# Reading a minibinder's interface with a MaoC family dehydratase

The binder covers a surface of a MaoC family dehydratase from Actinomycetes that runs from a group of strands, across proline-containing loops, to a helical patch. The binder itself is a mostly helical protein of 69 residues.

Target sequence: MTRIIASADEARALIGEPLGVSEAILVDQTRIDDFADATDDHQWIHIDTEKARSSAFGGTIAHGYLTLSLLPRFASQIYRLDFGAARLNYGSNKVRYPTPVRSGSVLRATATLIDVRPAPQGTFVTARYTITADGAPKPACVAETITLVIA

Starting binder: QEDYEKYFGEEYPILQQGMAVLIAYFEKYGRNITRTELRELVGKDLADRMIKALDESGIHVITDEELRQ

All structures and shifts in binding here are computed by a model, not measured. Each mutant is made from, and compared with, the best design so far, called the reference. Its changes carry forward only if it becomes the new reference.

## Mutant 1: E27D

Q: What happens when Glu27, on the binder's second helix, shortens to aspartate?

A: The mutant ranks about the same. Aspartate still rests against target Trp44 but trades the hydrogen bond to that residue for a salt bridge with target Lys51.

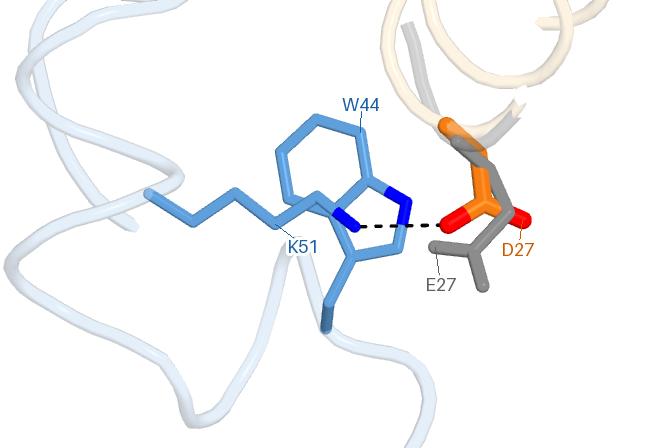
E27D beside target Trp44 and Lys51, with the old side chain gray, the new one orange and target residues blue. These views use one predicted model apiece and draw its polar contacts as dashes; only those that persist from model to model count as bonds in the text.

## Mutant 2: I59N

Q: How does polar asparagine fare in place of the binder's loop residue Ile59?

A: Predicted binding is weaker. Isoleucine lies against target Ala56 and Phe57, whereas asparagine meets target Pro100 and hydrogen-bonds to Arg102. Binder Leu22 now reaches target Phe57, but these gains apparently cannot replace isoleucine's hydrophobic packing.

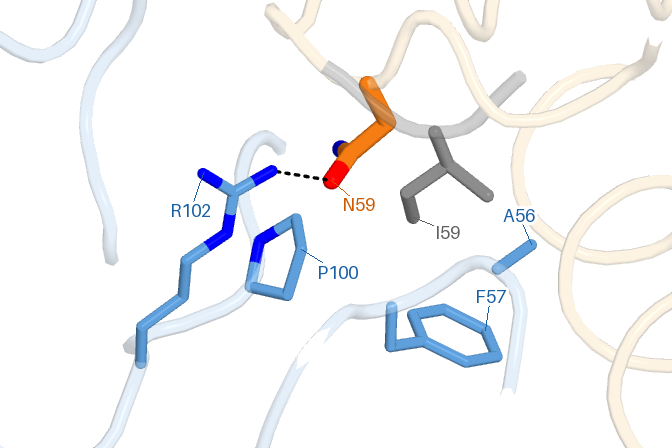
I59N among target Ala56, Phe57, Pro100 and Arg102.

## Mutant 3: F26A

Q: What follows from trimming Phe26, on the binder's second helix, to alanine?

A: Predicted affinity holds steady. The ring spans target Trp44, Lys51, Ser54 and Ser55, while alanine reaches only Trp44. The backbone of binder Ile23 gains a hydrogen bond to that tryptophan, which may compensate, or the ring may simply contribute little.

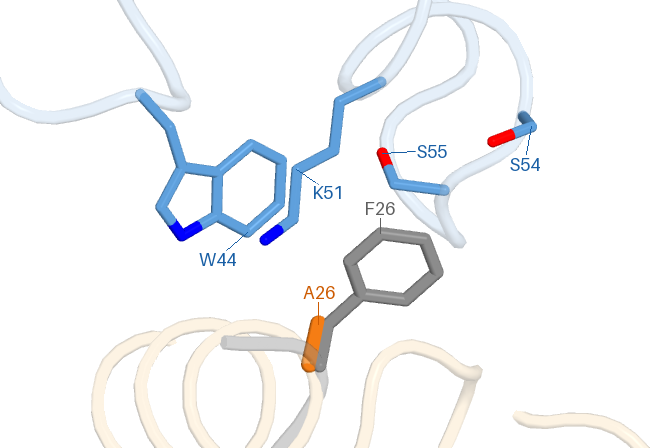
F26A facing target Trp44, Lys51, Ser54 and Ser55.

## Mutant 4: F26Y

Q: And if binder Phe26 gains a hydroxyl, becoming tyrosine?

A: The two designs are comparable by the score. Tyrosine covers the same target residues, and its hydroxyl finds no steady hydrogen bond across the interface.

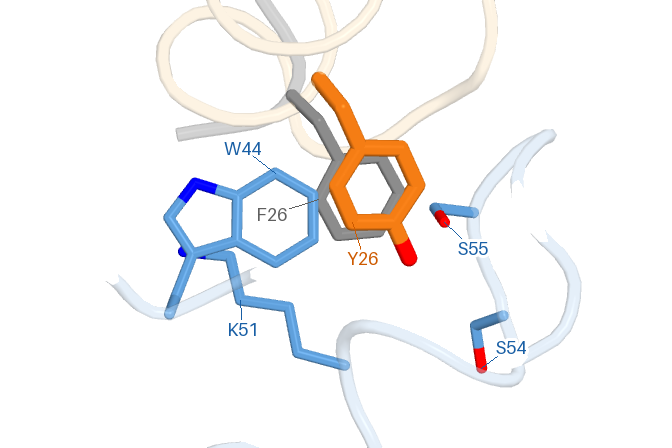
F26Y next to target Trp44, Lys51, Ser54 and Ser55.

## Mutant 5: E5N

Q: What does neutral asparagine do in place of Glu5, on the binder's first helix?

A: The ranking hardly moves. The salt bridge with target Arg128 disappears and asparagine makes no lasting contact, suggesting that this charge pair is dispensable.

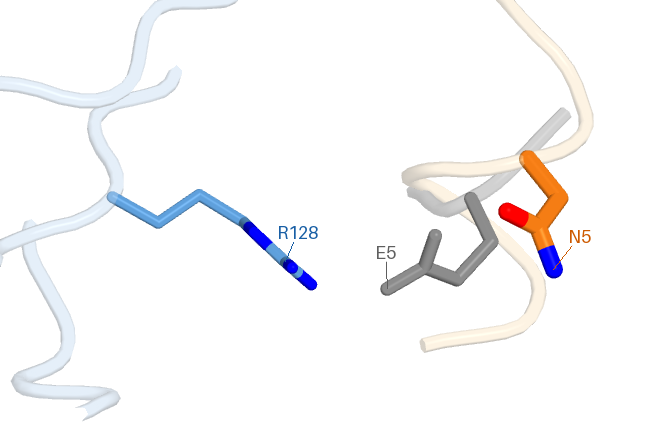
E5N near target Arg128.

## Mutant 6: Y4E

Q: How does glutamate compare with Tyr4, also on the binder's first helix?

A: Predicted binding is about as strong. Tyrosine leans on target Arg128 and Val142 and hydrogen-bonds to the backbone of Ala143. Glutamate keeps only Arg128, but adds a salt bridge to it that may offset the losses.

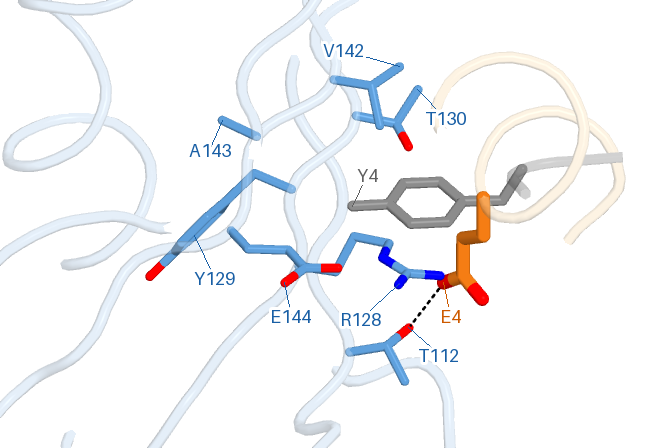
Y4E with target Arg128, Val142, Ala143 and their neighbours.

## Mutant 7: E27L and G58Q

Q: What if binder Glu27 becomes leucine while its loop residue Gly58 becomes glutamine?

A: The pair ranks level with the reference. Leucine touches target Trp44 without glutamate's hydrogen bond, though the backbone of binder Ile23 gains one there. Position 58 bonds to target Arg102 through its backbone, which either residue can supply.

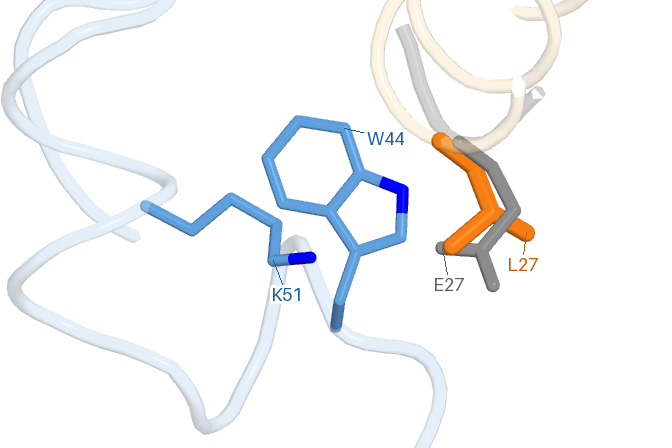
E27L beside target Trp44 and Lys51.

## Mutant 8: Y7M and N32T

Q: How does the binder fare with methionine for first-helix Tyr7 and threonine for loop residue Asn32?

A: It ranks worse. Tyrosine sits against target Pro98, Pro139 and Val142, while methionine only grazes the last two. Threonine loses asparagine's hydrogen bonds to the target backbone at Ser54 and Ala56. Two separate patches loosen together, so neither change can be blamed alone.

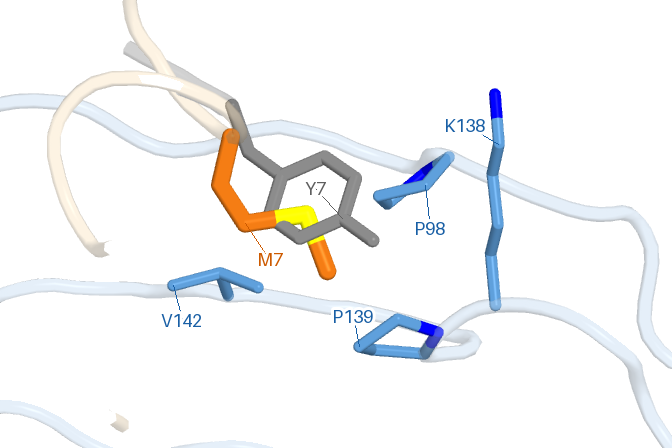
Y7M among target Pro98, Lys138, Pro139 and Val142.

## Mutant 9: K6E and S57A

Q: What comes of reversing the charge of binder Lys6, on the first helix, and turning fourth-helix Ser57 into alanine?

A: Predicted affinity is essentially unchanged. Neither residue at position 6 engages the target steadily. Alanine gives up serine's hydrogen bond to target Thr99, while its backbone picks up one with target Arg102.

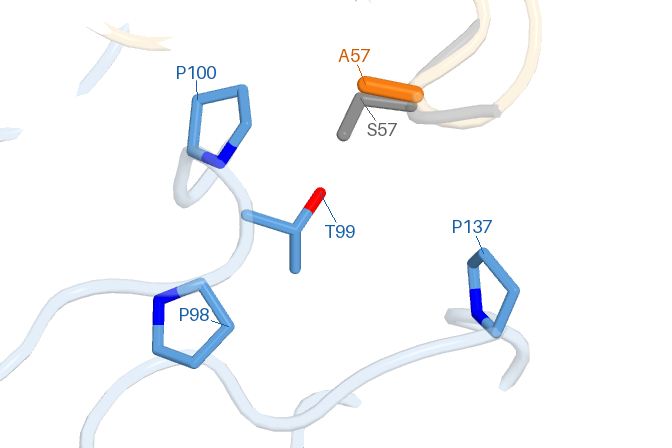
S57A near target Pro98, Thr99, Pro100 and Pro137.

## Mutant 10: M19V

Q: What happens when Met19, on the binder's second helix, becomes valine?

A: By the score, it is a tie. The shorter side chain keeps target Phe57 but no longer reaches Pro100, so that extra reach seems unnecessary.

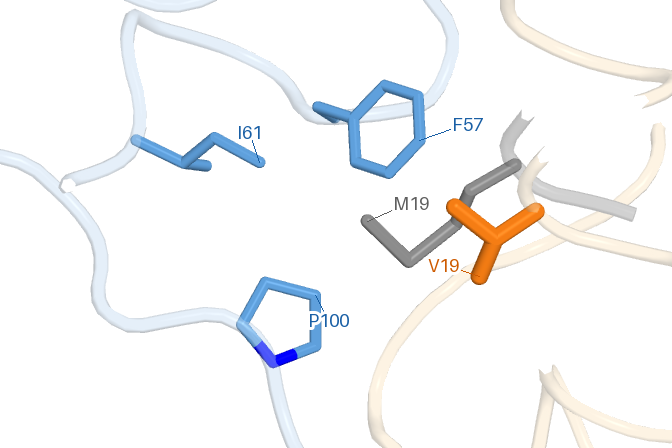
M19V with target Phe57, Ile61 and Pro100.

## Mutant 11: F26H

Q: How does histidine's smaller, polar ring compare with binder Phe26?

A: This mutant ranks alongside the reference. Histidine retains target Trp44, Lys51 and Ser55 and loses Ser54. With alanine and tyrosine, it points to a permissive position.

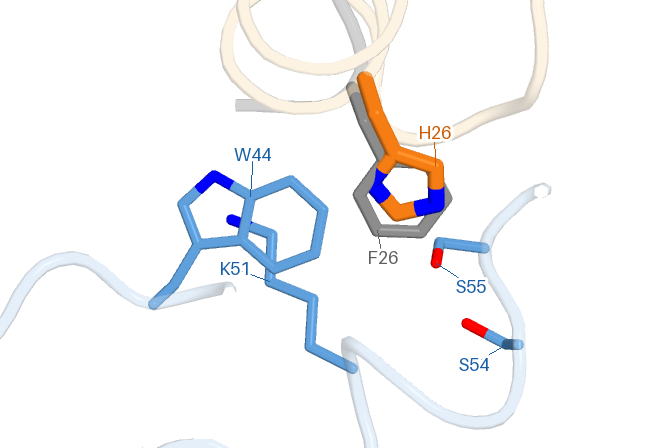
F26H facing target Trp44, Lys51, Ser54 and Ser55.

## Mutant 12: Y4W

Q: What does tryptophan do in place of binder Tyr4?

A: Predicted binding is stronger, and this mutant becomes the reference. Tryptophan keeps target Arg128 and Val142 and extends its packing to Lys94, Ala143 and Glu144. The hydrogen bond to the target backbone moves from Ala143 to Tyr129. The broad indole probably covers these strands more fully, including the nonpolar stems of their charged side chains.

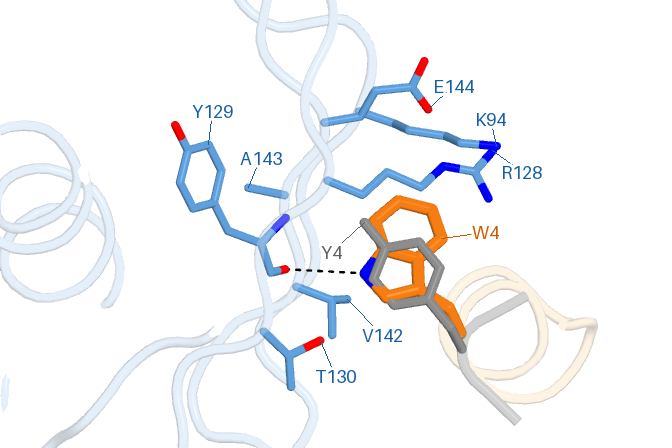
Y4W amid target Lys94, Arg128, Tyr129, Val142, Ala143 and Glu144.

## Mutant 13: F26N and E27M

Q: What if binder Phe26 and Glu27 become asparagine and methionine?

A: Predicted affinity stays about where it was. Asparagine keeps only target Trp44 of the ring's partners. Methionine settles against Trp44 too, where glutamate in this reference makes only glancing contact.

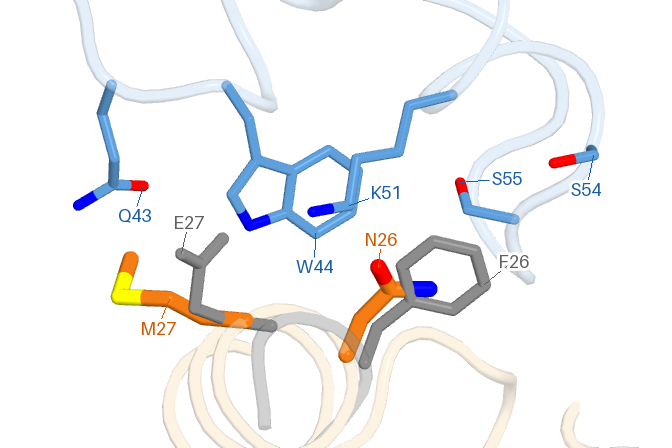
F26N and E27M around target Gln43, Trp44, Lys51, Ser54 and Ser55.

## Mutant 14: E56D

Q: What follows when Glu56, on the binder's fourth helix, shortens to aspartate?

A: The mutant is superior by the score, so E56D joins Y4W in the reference. The salt bridge with target Lys138 gives way to faint contact with Pro137 and Lys138, which does not explain the gain. A small resettling might: binder Leu15 and Ile59 now meet target Pro98 and Pro100, respectively, and binder Ser57 moves its hydrogen bond from target Thr99 to the Pro98 backbone.

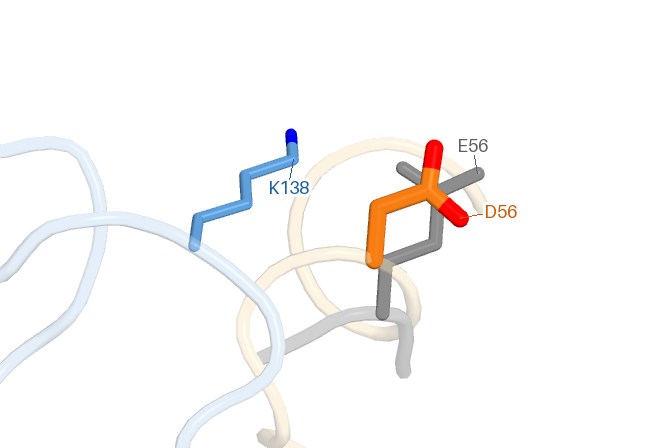
E56D beside target Lys138.

## Mutant 15: W4Q

Q: How does glutamine fare in place of binder Trp4?

A: Predicted affinity decreases sharply. Glutamine touches target Arg128 and hydrogen-bonds to Thr130, but the wider packing and the bond to the Tyr129 backbone vanish. Binder Tyr12 also loses its bond to the backbone of target Tyr97. A slim polar side chain seems a poor substitute for the indole.

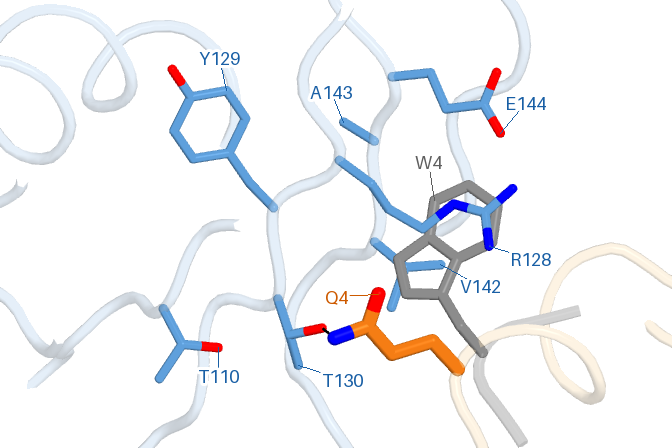
W4Q with target Arg128, Tyr129, Thr130 and their neighbours.

## Mutant 16: I59R

Q: What happens with arginine in place of binder Ile59?

A: The design ranks far worse. Packing against target Ala56, Phe57 and Pro100 is lost, and the new positive charge lies near target Arg102, probably repelling it. The backbone of binder Gly58 also loses its hydrogen bond to that arginine.

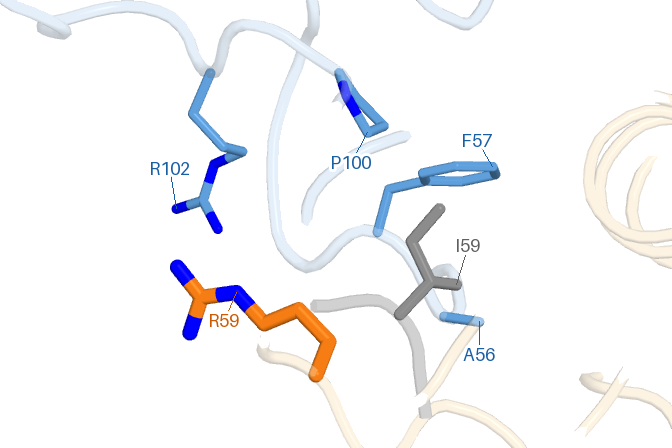
I59R among target Ala56, Phe57, Pro100 and Arg102.

## Mutant 17: I59W and H60V

Q: What about tryptophan for binder Ile59, together with valine for its loop neighbour His60?

A: Predicted binding is much weaker. Tryptophan keeps target Phe57 and Pro100 and exchanges Ala56 for Ile61, while valine packs against target Ala56, which histidine only brushed. Binder Ser57 loses its bond to the target Pro98 backbone. The bulky ring may displace this region, but its effect cannot be separated from valine's.

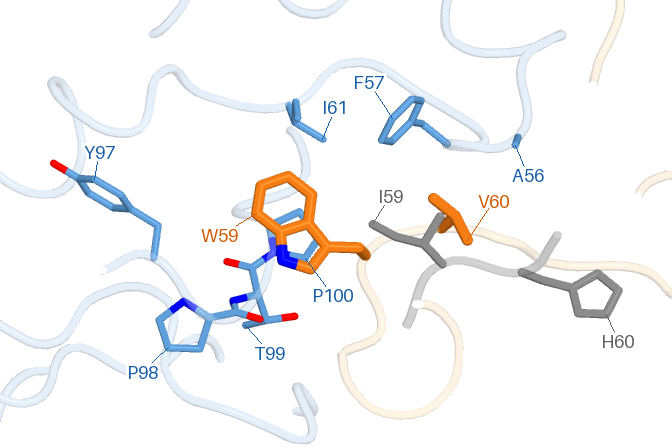
I59W and H60V near target Ala56, Phe57, Ile61 and Pro100.

## Mutant 18: W4E and N32P

Q: What results when binder Trp4 becomes glutamate and Asn32 becomes proline?

A: The pair is far inferior by the score. Glutamate forms a salt bridge with target Arg128 but abandons tryptophan's other partners. Proline, lacking a donor, cannot keep asparagine's hydrogen bonds to the backbone of target Ser54 and Ala56. Either loss could matter: glutamate matched tyrosine earlier, but now has to match tryptophan.

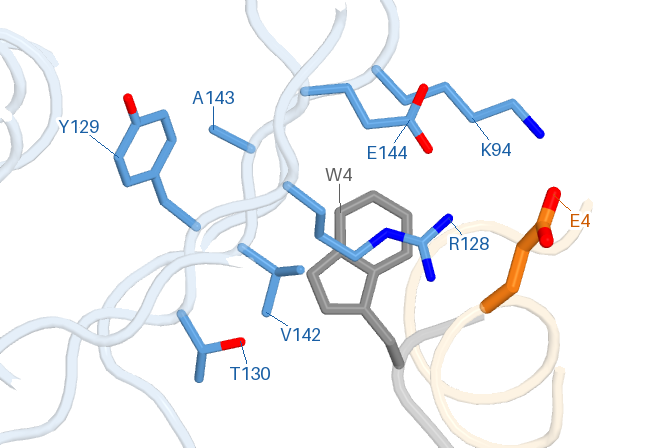
W4E with target Lys94, Arg128, Val142 and their neighbours.

## Mutant 19: Q1D and L15Y

Q: What if the binder's terminal Gln1 becomes aspartate and its second-helix Leu15 becomes tyrosine?

A: Predicted affinity increases, and both changes enter the reference. Position 1 has no steady target contact before or after. Tyrosine, like leucine, rests on target Pro98, and binder Glu11 gains a salt bridge with target Lys138. Aromatic rings often stack well on proline, a plausible explanation, though neither change is tested alone.

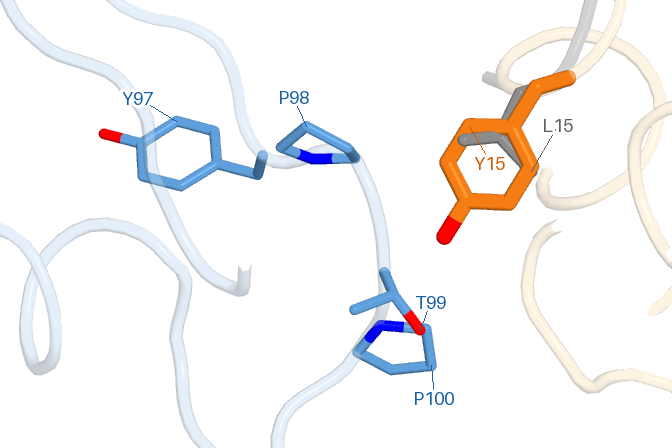
L15Y beside target Tyr97, Pro98, Thr99 and Pro100.

## The design with Q1D, Y4W, L15Y and E56D

Mutant 19 is the best of the series. It ranks far better than the starting binder, and its interface is predicted with confidence.

Final binder: DEDWEKYFGEEYPIYQQGMAVLIAYFEKYGRNITRTELRELVGKDLADRMIKALDDSGIHVITDEELRQ

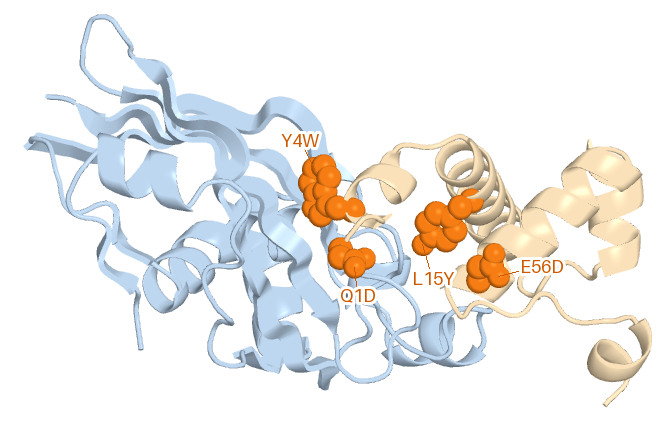
The whole final complex, target pale blue and binder pale orange, with side chains that differ from the start as orange spheres.

## What this target wants from a binder

On the target's strands, the predictions favor tryptophan at binder position 4, with its broad packing and hydrogen bond to the target backbone. Binder Tyr7, Phe8, Tyr12 and Tyr15 continue this aromatic face over target Val142 and the stretch from Lys94 to Pro98, although their individual contributions are not isolated.

At target Phe57 and Pro100, the predictions favor a moderately sized hydrophobic residue, isoleucine, at binder position 59. They also prefer aspartate to glutamate at binder position 56. Binder Asn32, which bonds to the target backbone, seems worth keeping, though it is only replaced alongside other changes. Binder positions 5, 6, 19, 26, 27, 57 and 58 tolerate the changes tried.

The predictions argue against replacing binder Trp4 with a smaller polar residue, altering Tyr7 and Asn32 together, or pairing I59W with H60V. They also disfavor polar side chains at binder position 59, especially a positive charge next to target Arg102.